The target is the potassium binding protein Kbp from Enterobacteriaceae.

Target sequence: MGLNLPGAEKVNIDVADDGTATVTGDVGSQEDKEKILVAVGNVTGVGQVNDSVKVAQSGAESRYYTVKSGDTLSAISKAMYGSANEYQRIFEANKPMLTHPDKIYPGQVLIIPAK

Starting minibinder sequence: STVTLNANQILRVYKLQQEFFDKLRSFGMTLYYIKDDDDDDDNNYYLIKAKNGKEFRLSLKIMRKKKYEKMKEVAQ

Every structure and every effect on binding described here comes from computation, not from experiment.

The first variant adds T2I and Y14N to the starting design, which serves as the baseline, and predicted affinity falls sharply. In the baseline, binder Thr2 rests against target Val15 and Ala16, while binder Tyr14 contacts target Asn42 and Met97 and hydrogen-bonds to Gln108. The variant has no reliable bound structure, so neither mutation can be singled out.

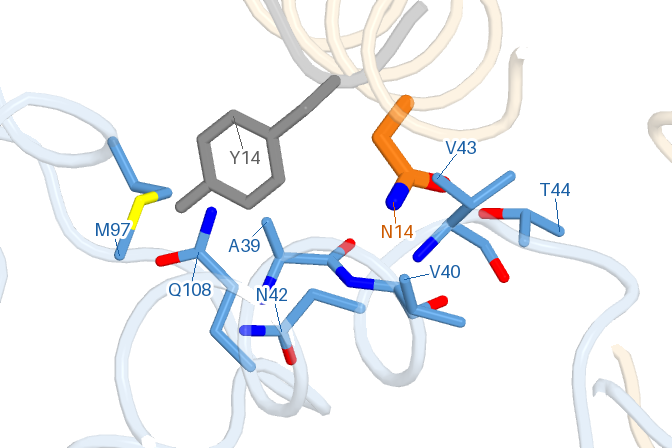
Y14N overlaid on the baseline pose near target Ala39, Asn42, Met97 and Gln108, with the old side chain gray, the new one orange and target residues blue. These views use one predicted model apiece and draw its polar contacts as dashes; some don't hold up in repeat predictions, and the text doesn't count them.

Combining T2I and Y14N with Y68F is predicted to weaken binding greatly. Binder Tyr68, in the second helix, has no lasting target contact to lose. Removing its hydroxyl does not rescue the other two mutations, and the binder's placement is again uncertain.

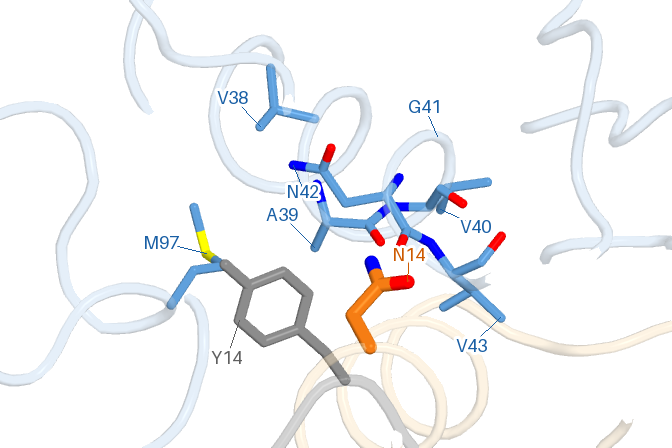
Y14N overlaid on the baseline pose near target Ala39, Asn42 and Met97.

With Y14N, K15F and Y68F, predicted affinity rises sharply, and this variant becomes the baseline. In the binder's first helix, Asn14 gives up the tyrosine's contacts to sit against target Ala39 and hydrogen-bond to its backbone. Binder Lys15 touches target Leu3 and bonds to the Pro96 backbone, whereas Phe15 lies against Met1 and Leu3, nonpolar partners that suit an aromatic ring. Binder Phe68 now reaches target Ala16 and Asp17. Nearby, binder Met63 and Arg64 gain contacts, although Gln18 and Asp22 lose some. The previous variant differs only in having Ile2 and Lys15, so keeping Thr2, gaining Phe15 or both appears decisive.

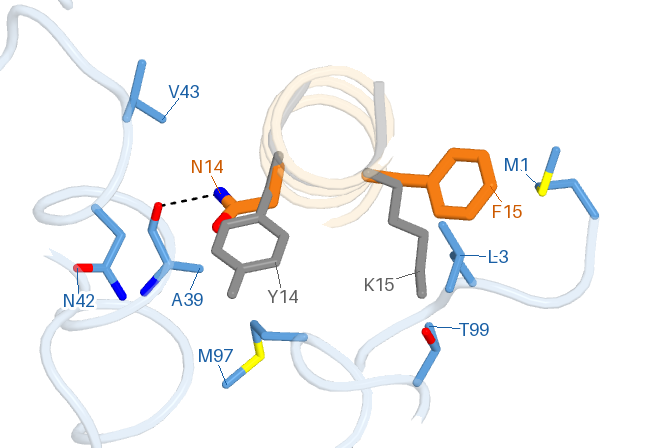
Y14N and K15F with target Met1, Leu3, Ala39 and Met97.

The pair T2I and R64Q is predicted to be very damaging. Binder Arg64 lies against target Asp18 and Gly45, and glutamine removes a positive charge beside an acidic loop. No dependable complex emerges, as with every T2I variant so far, which casts suspicion on that mutation without isolating it.

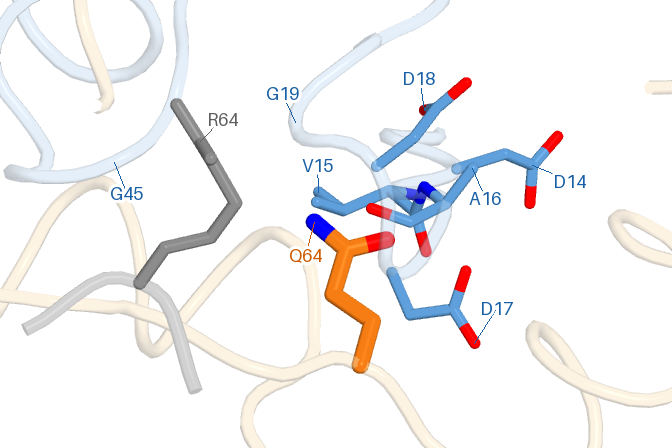
R64Q overlaid on the baseline pose near target Asp17, Asp18 and Gly45.

T2Y, A7S and R64W together give a much lower predicted affinity. Large rings replace binder Thr2 and Arg64, both near the target's Val15 to Asp18 stretch, and a hydroxyl is added where binder Ala7 meets target Ala8. Crowding is possible, but the model cannot place the binder with confidence.

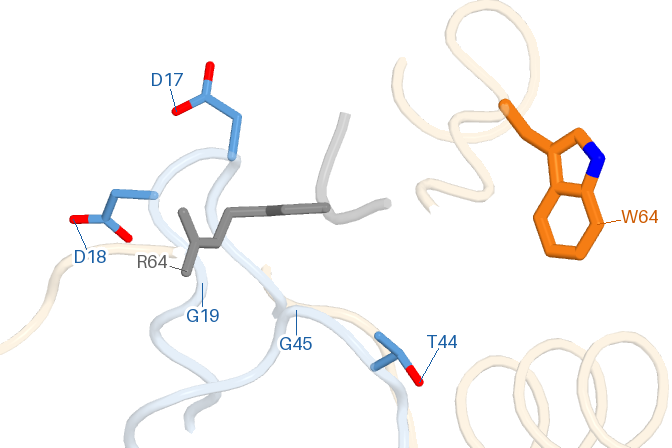
R64W overlaid on the baseline pose near target Asp17, Asp18 and Gly45.

Under S1D, N6D and K67E, the modelled interface deteriorates severely. In the baseline, binder Ser1 hydrogen-bonds to target Asp17 through both backbone and side chain, Asn6 grazes target Val11 and Ile13, and Lys67 leans on target Val43. All three become acidic near an already acidic part of the target, so repulsion is a plausible cause, though the pose is too uncertain to confirm it.

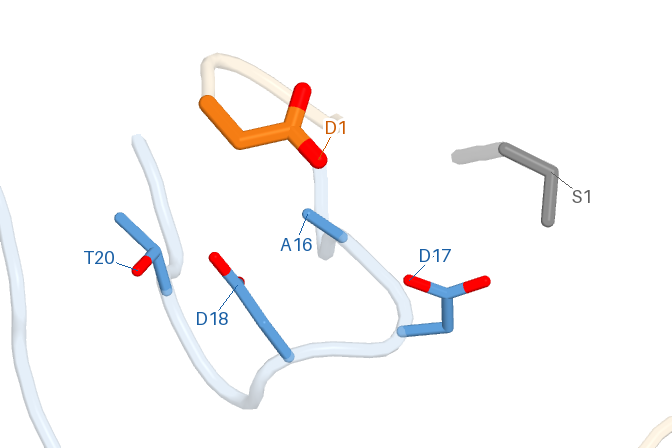
S1D overlaid on the baseline pose near target Asp17 and Asp18.

A variant carrying V3W, A7M and Q18T is predicted to bind far more weakly. Binder Trp3 keeps the backbone bond to target Val15 and adds contact with Asp17, while binder Met7 extends beyond target Ala8 to Leu5 and Ile36. Binder Thr18, however, touches target Tyr105 in place of the glutamine's hydrogen bonds to Thr99 and the Lys103 backbone. Binder Asn8, Asn14 and Leu60 also lose packing. The added bulk seems not to repay these losses.

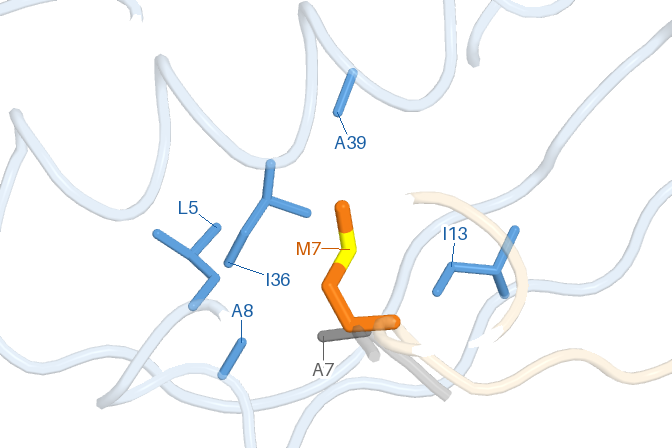
A7M with target Leu5, Ala8 and Ile36.

Predicted affinity drops steeply with V3N and Q17W. Binder Gln17 hydrogen-bonds to the backbone of target Asn42 and Thr44 and to the Thr44 and Tyr105 side chains, a network tryptophan is unlikely to reproduce. Asparagine also favors a strand less than binder Val3, which pairs with target Val15. Either could explain why no clear binding mode appears.

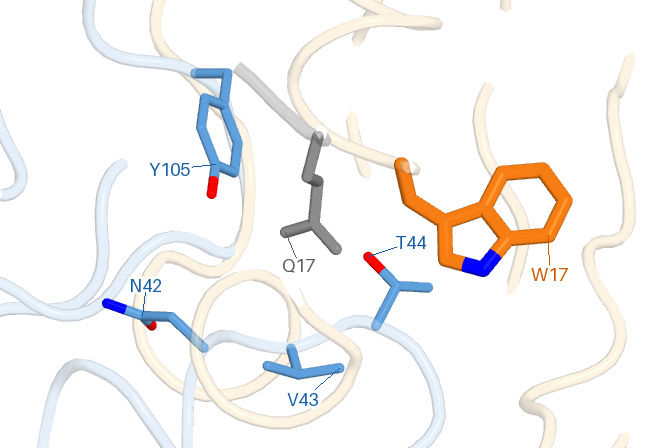
Q17W overlaid on the baseline pose near target Asn42, Thr44 and Tyr105.

S1H, Y32F and M71Y are predicted to weaken binding substantially. Binder His1 retains the backbone bond to target Asp17 but lacks the serine's side-chain bond. Binder Phe32 still touches target Ser69, and Tyr71 meets target Val15 and Val43 just as the methionine does. Binder Lys67 leaves Val43 while other contacts form. These modest shifts do not readily explain so large a drop.

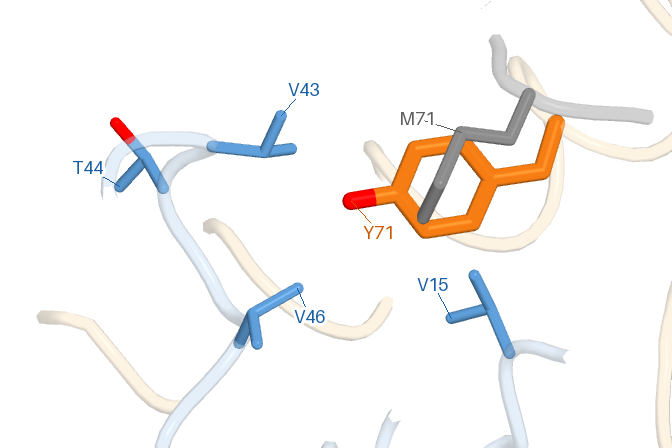
M71Y with target Val15 and Val43.

For A7H with F15V, predicted affinity is far lower, and the complex is poorly defined. Histidine brings a polar ring to the nonpolar spot where binder Ala7 meets target Ala8. Valine has less reach than binder Phe15 toward target Met1 and Leu3 and is less suited to a helix, so both mutations may contribute.

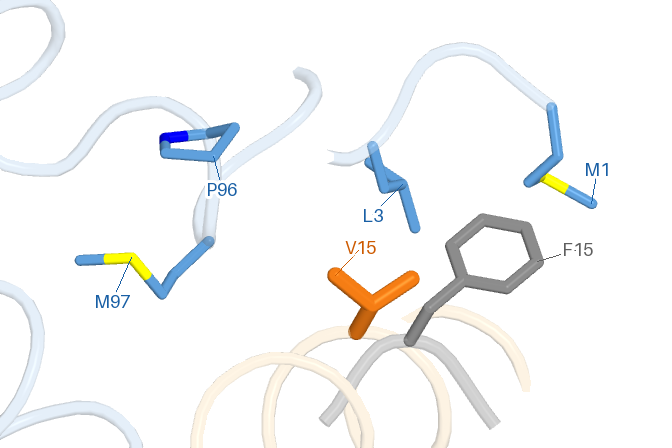
F15V overlaid on the baseline pose near target Met1, Leu3, Pro96 and Met97.

The modelled interface deteriorates markedly with T4S, R64I and M71V. Binder Ser4 keeps the hydrogen bond to target Asp14 and adds one to Asn12. Binder Ile64 holds target Gly45 but loses Asp18, and Val71 no longer reaches target Val15 or Val43. Binder Leu31 also loses target Ser69 and Pro106. Although hydrogen bonds form elsewhere, the second helix appears to need its longer side chains.

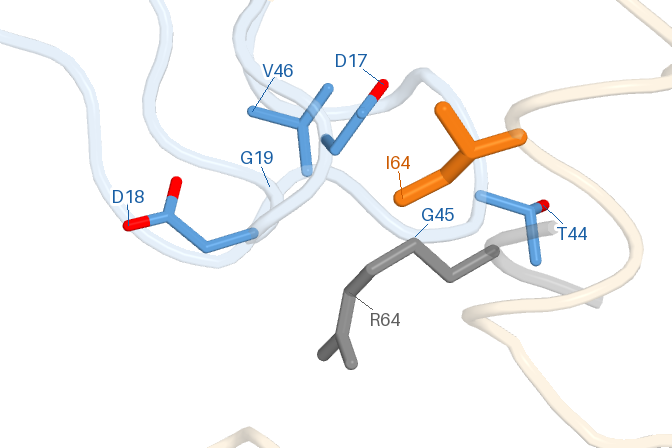
R64I with target Asp18 and Gly45.

Introducing F15W and Q18H is predicted to be highly damaging. Tryptophan enlarges the ring that binder Phe15 sets against target Met1 and Leu3. Histidine is stiffer than binder Gln18 and may miss its bonds to target Thr99 and the Lys103 backbone. Without a trustworthy pose, both explanations remain tentative.

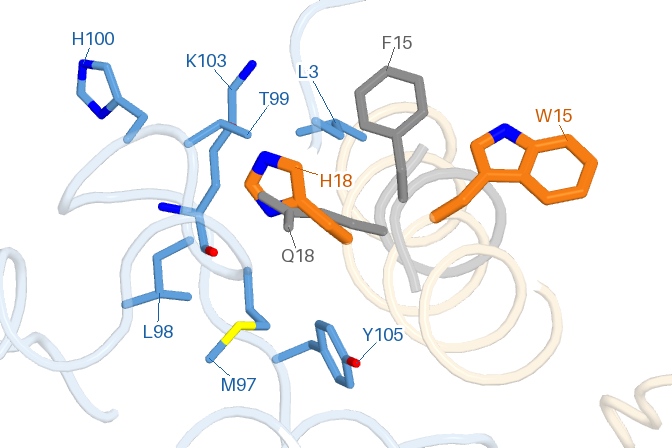
F15W and Q18H overlaid on the baseline pose near target Leu3, Met97, Thr99 and Lys103.

N6F, Y32F and M63N bring a large fall in predicted affinity and leave the docking unresolved. Binder Asn6 makes only glancing contact, and Tyr32, beside target Ser69, loses just a hydroxyl. Binder Met63 rests on target Thr44, which a short, polar asparagine may not cover. Both variants with Y32F fare poorly, so even that small change cannot be assumed harmless.

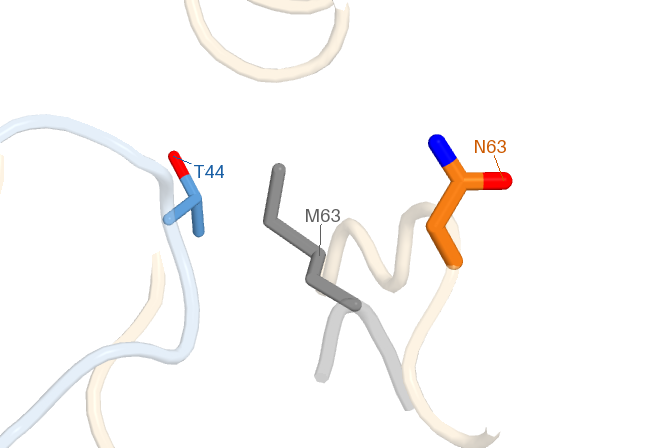
M63N overlaid on the baseline pose near target Thr44.

With N14D, N52S and K66Y, predicted affinity is much lower and no convincing complex forms. Binder Asn52 and Lys66 have no persistent target contacts, which directs attention to Asn14. Its amide can donate a hydrogen bond to the backbone of target Ala39, whereas a charged aspartate cannot. Indirect effects of the other mutations remain possible.

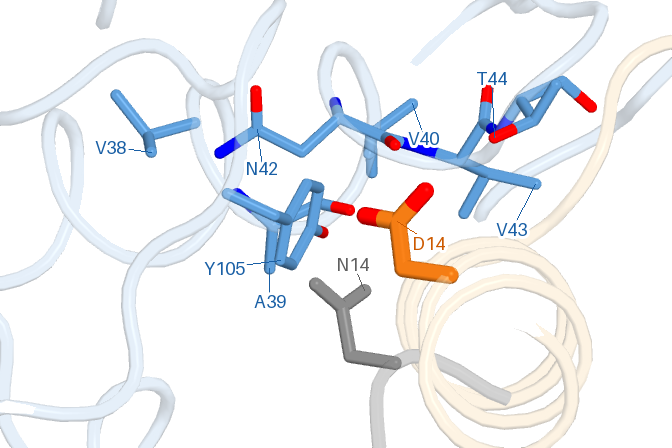
N14D overlaid on the baseline pose near target Ala39, Val40 and Asn42.

L31I and F68Y are predicted to weaken binding severely. Binder Leu31, in the second strand, touches target Pro106 and bonds to Ser69 through its backbone, and isoleucine's earlier branching could disturb that fit. F68Y restores the starting hydroxyl to the ring lying against target Ala16 and Asp17. The pose is unreliable, so the responsibility cannot be divided.

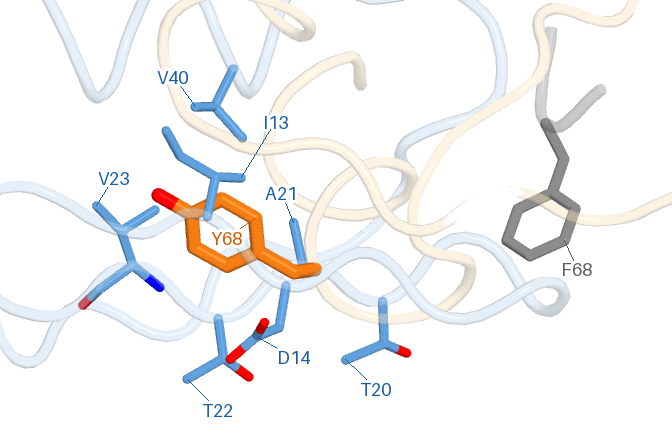
F68Y overlaid on the baseline pose near target Ile13, Asp14 and Ala21.

Predicted affinity falls a long way with S1D, Y33Q and F68N. Binder Asp1 loses the serine's hydrogen bonds to target Asp17 and puts a like charge beside it. Binder Gln33 still contacts target Pro106 and Gly107, but Asn68 loses the phenylalanine's hold on Ala16 and Asp17. Binder Leu11, Met63 and Arg64 shed contacts too, despite gains elsewhere. Repulsion and lost packing around the target's acidic loop probably act together.

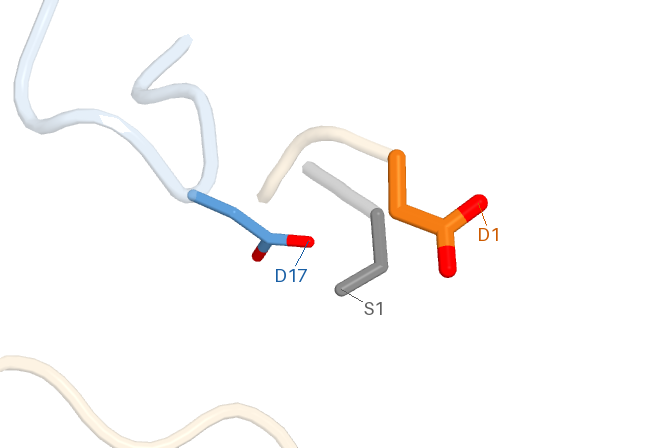
S1D with target Asp17.

The combination V3Y, R12P and L31F is predicted to be strongly damaging, with no settled pose. Binder Arg12 does not steadily touch the target, but proline there is likely to disrupt the first helix, which carries much of the interface. The new rings at binder position 3, by target Val15, and position 31, by target Pro106, may also fit poorly.

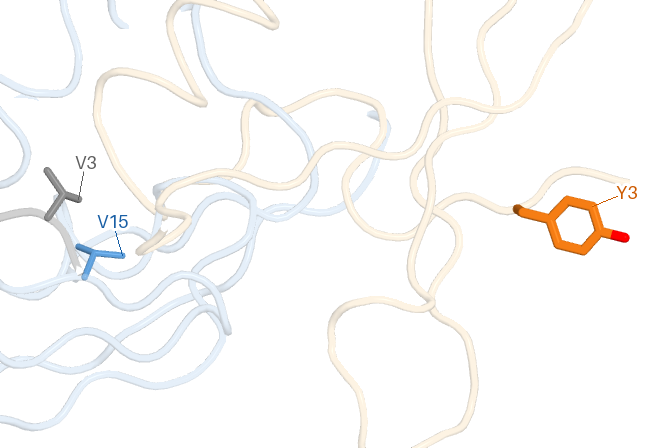
V3Y overlaid on the baseline pose near target Val15.

When I10L is paired with N14H, the modelled interface deteriorates greatly. Binder Ile10 nestles among target Ile13, Ala39 and Val40, where leucine offers the same size in a different shape. Histidine may not reproduce the bond from binder Asn14 to the Ala39 backbone. Both alter the same patch, but the uncertain structure cannot show which matters more.

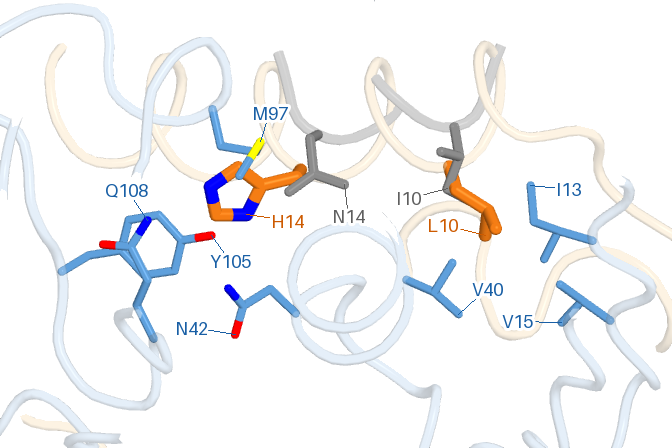
I10L and N14H overlaid on the baseline pose near target Ile13, Val40 and Asn42.

Y33F with K67M is predicted to strengthen binding, and the variant becomes the baseline. Binder Phe33 keeps the tyrosine's contacts with target Pro106 and Gly107, suggesting that the hydroxyl is dispensable. Binder Met67 touches target Val43, as the lysine does, and adds Thr44, while binder Phe15 gains target Thr99. An uncharged chain plausibly suits this valine and threonine surface better, though the two mutations are not tested separately.

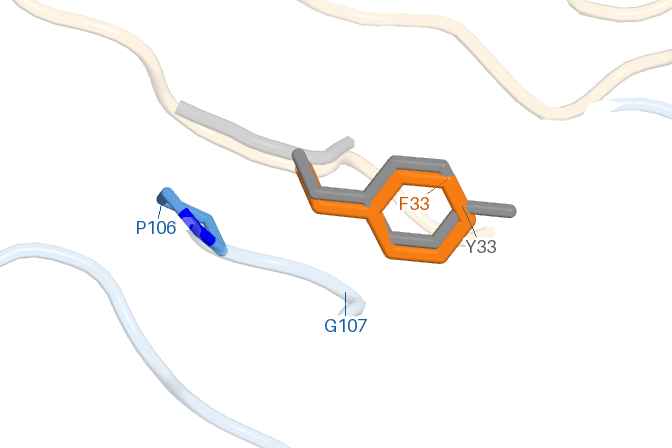
Y33F with target Pro106 and Gly107.

This last baseline is the best design overall. It carries Y14N, K15F, Y33F, K67M and Y68F, has a confidently modelled interface, and has a far higher predicted affinity than the start.

Final sequence: STVTLNANQILRVNFLQQEFFDKLRSFGMTLYFIKDDDDDDDNNYYLIKAKNGKEFRLSLKIMRKKMFEKMKEVAQ

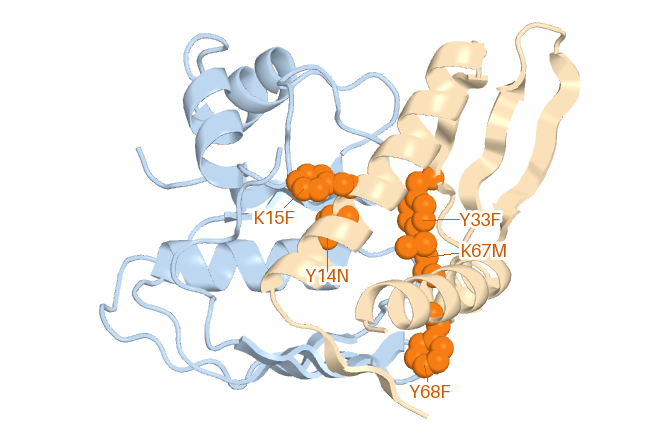
The whole final complex, with the target pale blue, the binder pale orange and side chains that differ from the start as orange spheres.

The predictions favor a binder whose N-terminal segment pairs backbone to backbone with target Ile13, Val15 and Asp17, using small hydroxyl side chains at binder positions 1, 2 and 4. In the first helix, they favor nonpolar Ile10 against target Ile13, Ala39, Val40 and Val43, Leu11 against Leu5, Pro96 and Met97, and Phe15 against Pro96, Met97 and Thr99. Amides at binder positions 14, 17 and 18 supply hydrogen bonds to the target backbone, and binder Asp22 forms a salt bridge with target Lys103.

Binder Phe21, Leu31 and Phe33 cover target Tyr105, Pro106 and Gly107. The second helix does best with long or aromatic side chains: Met63, Met67 and Met71 around target Val43 and Thr44, Arg64 by target Asp18, and Phe68 by target Ala16.

The predictions disfavor acidic residues near target Asp17, bulkier replacements in the binder's first strand, shortened contact residues in its second helix, proline within its first helix, and loss of that helix's amides. Because every variant combines mutations, these preferences are inferences from combinations rather than effects established one residue at a time.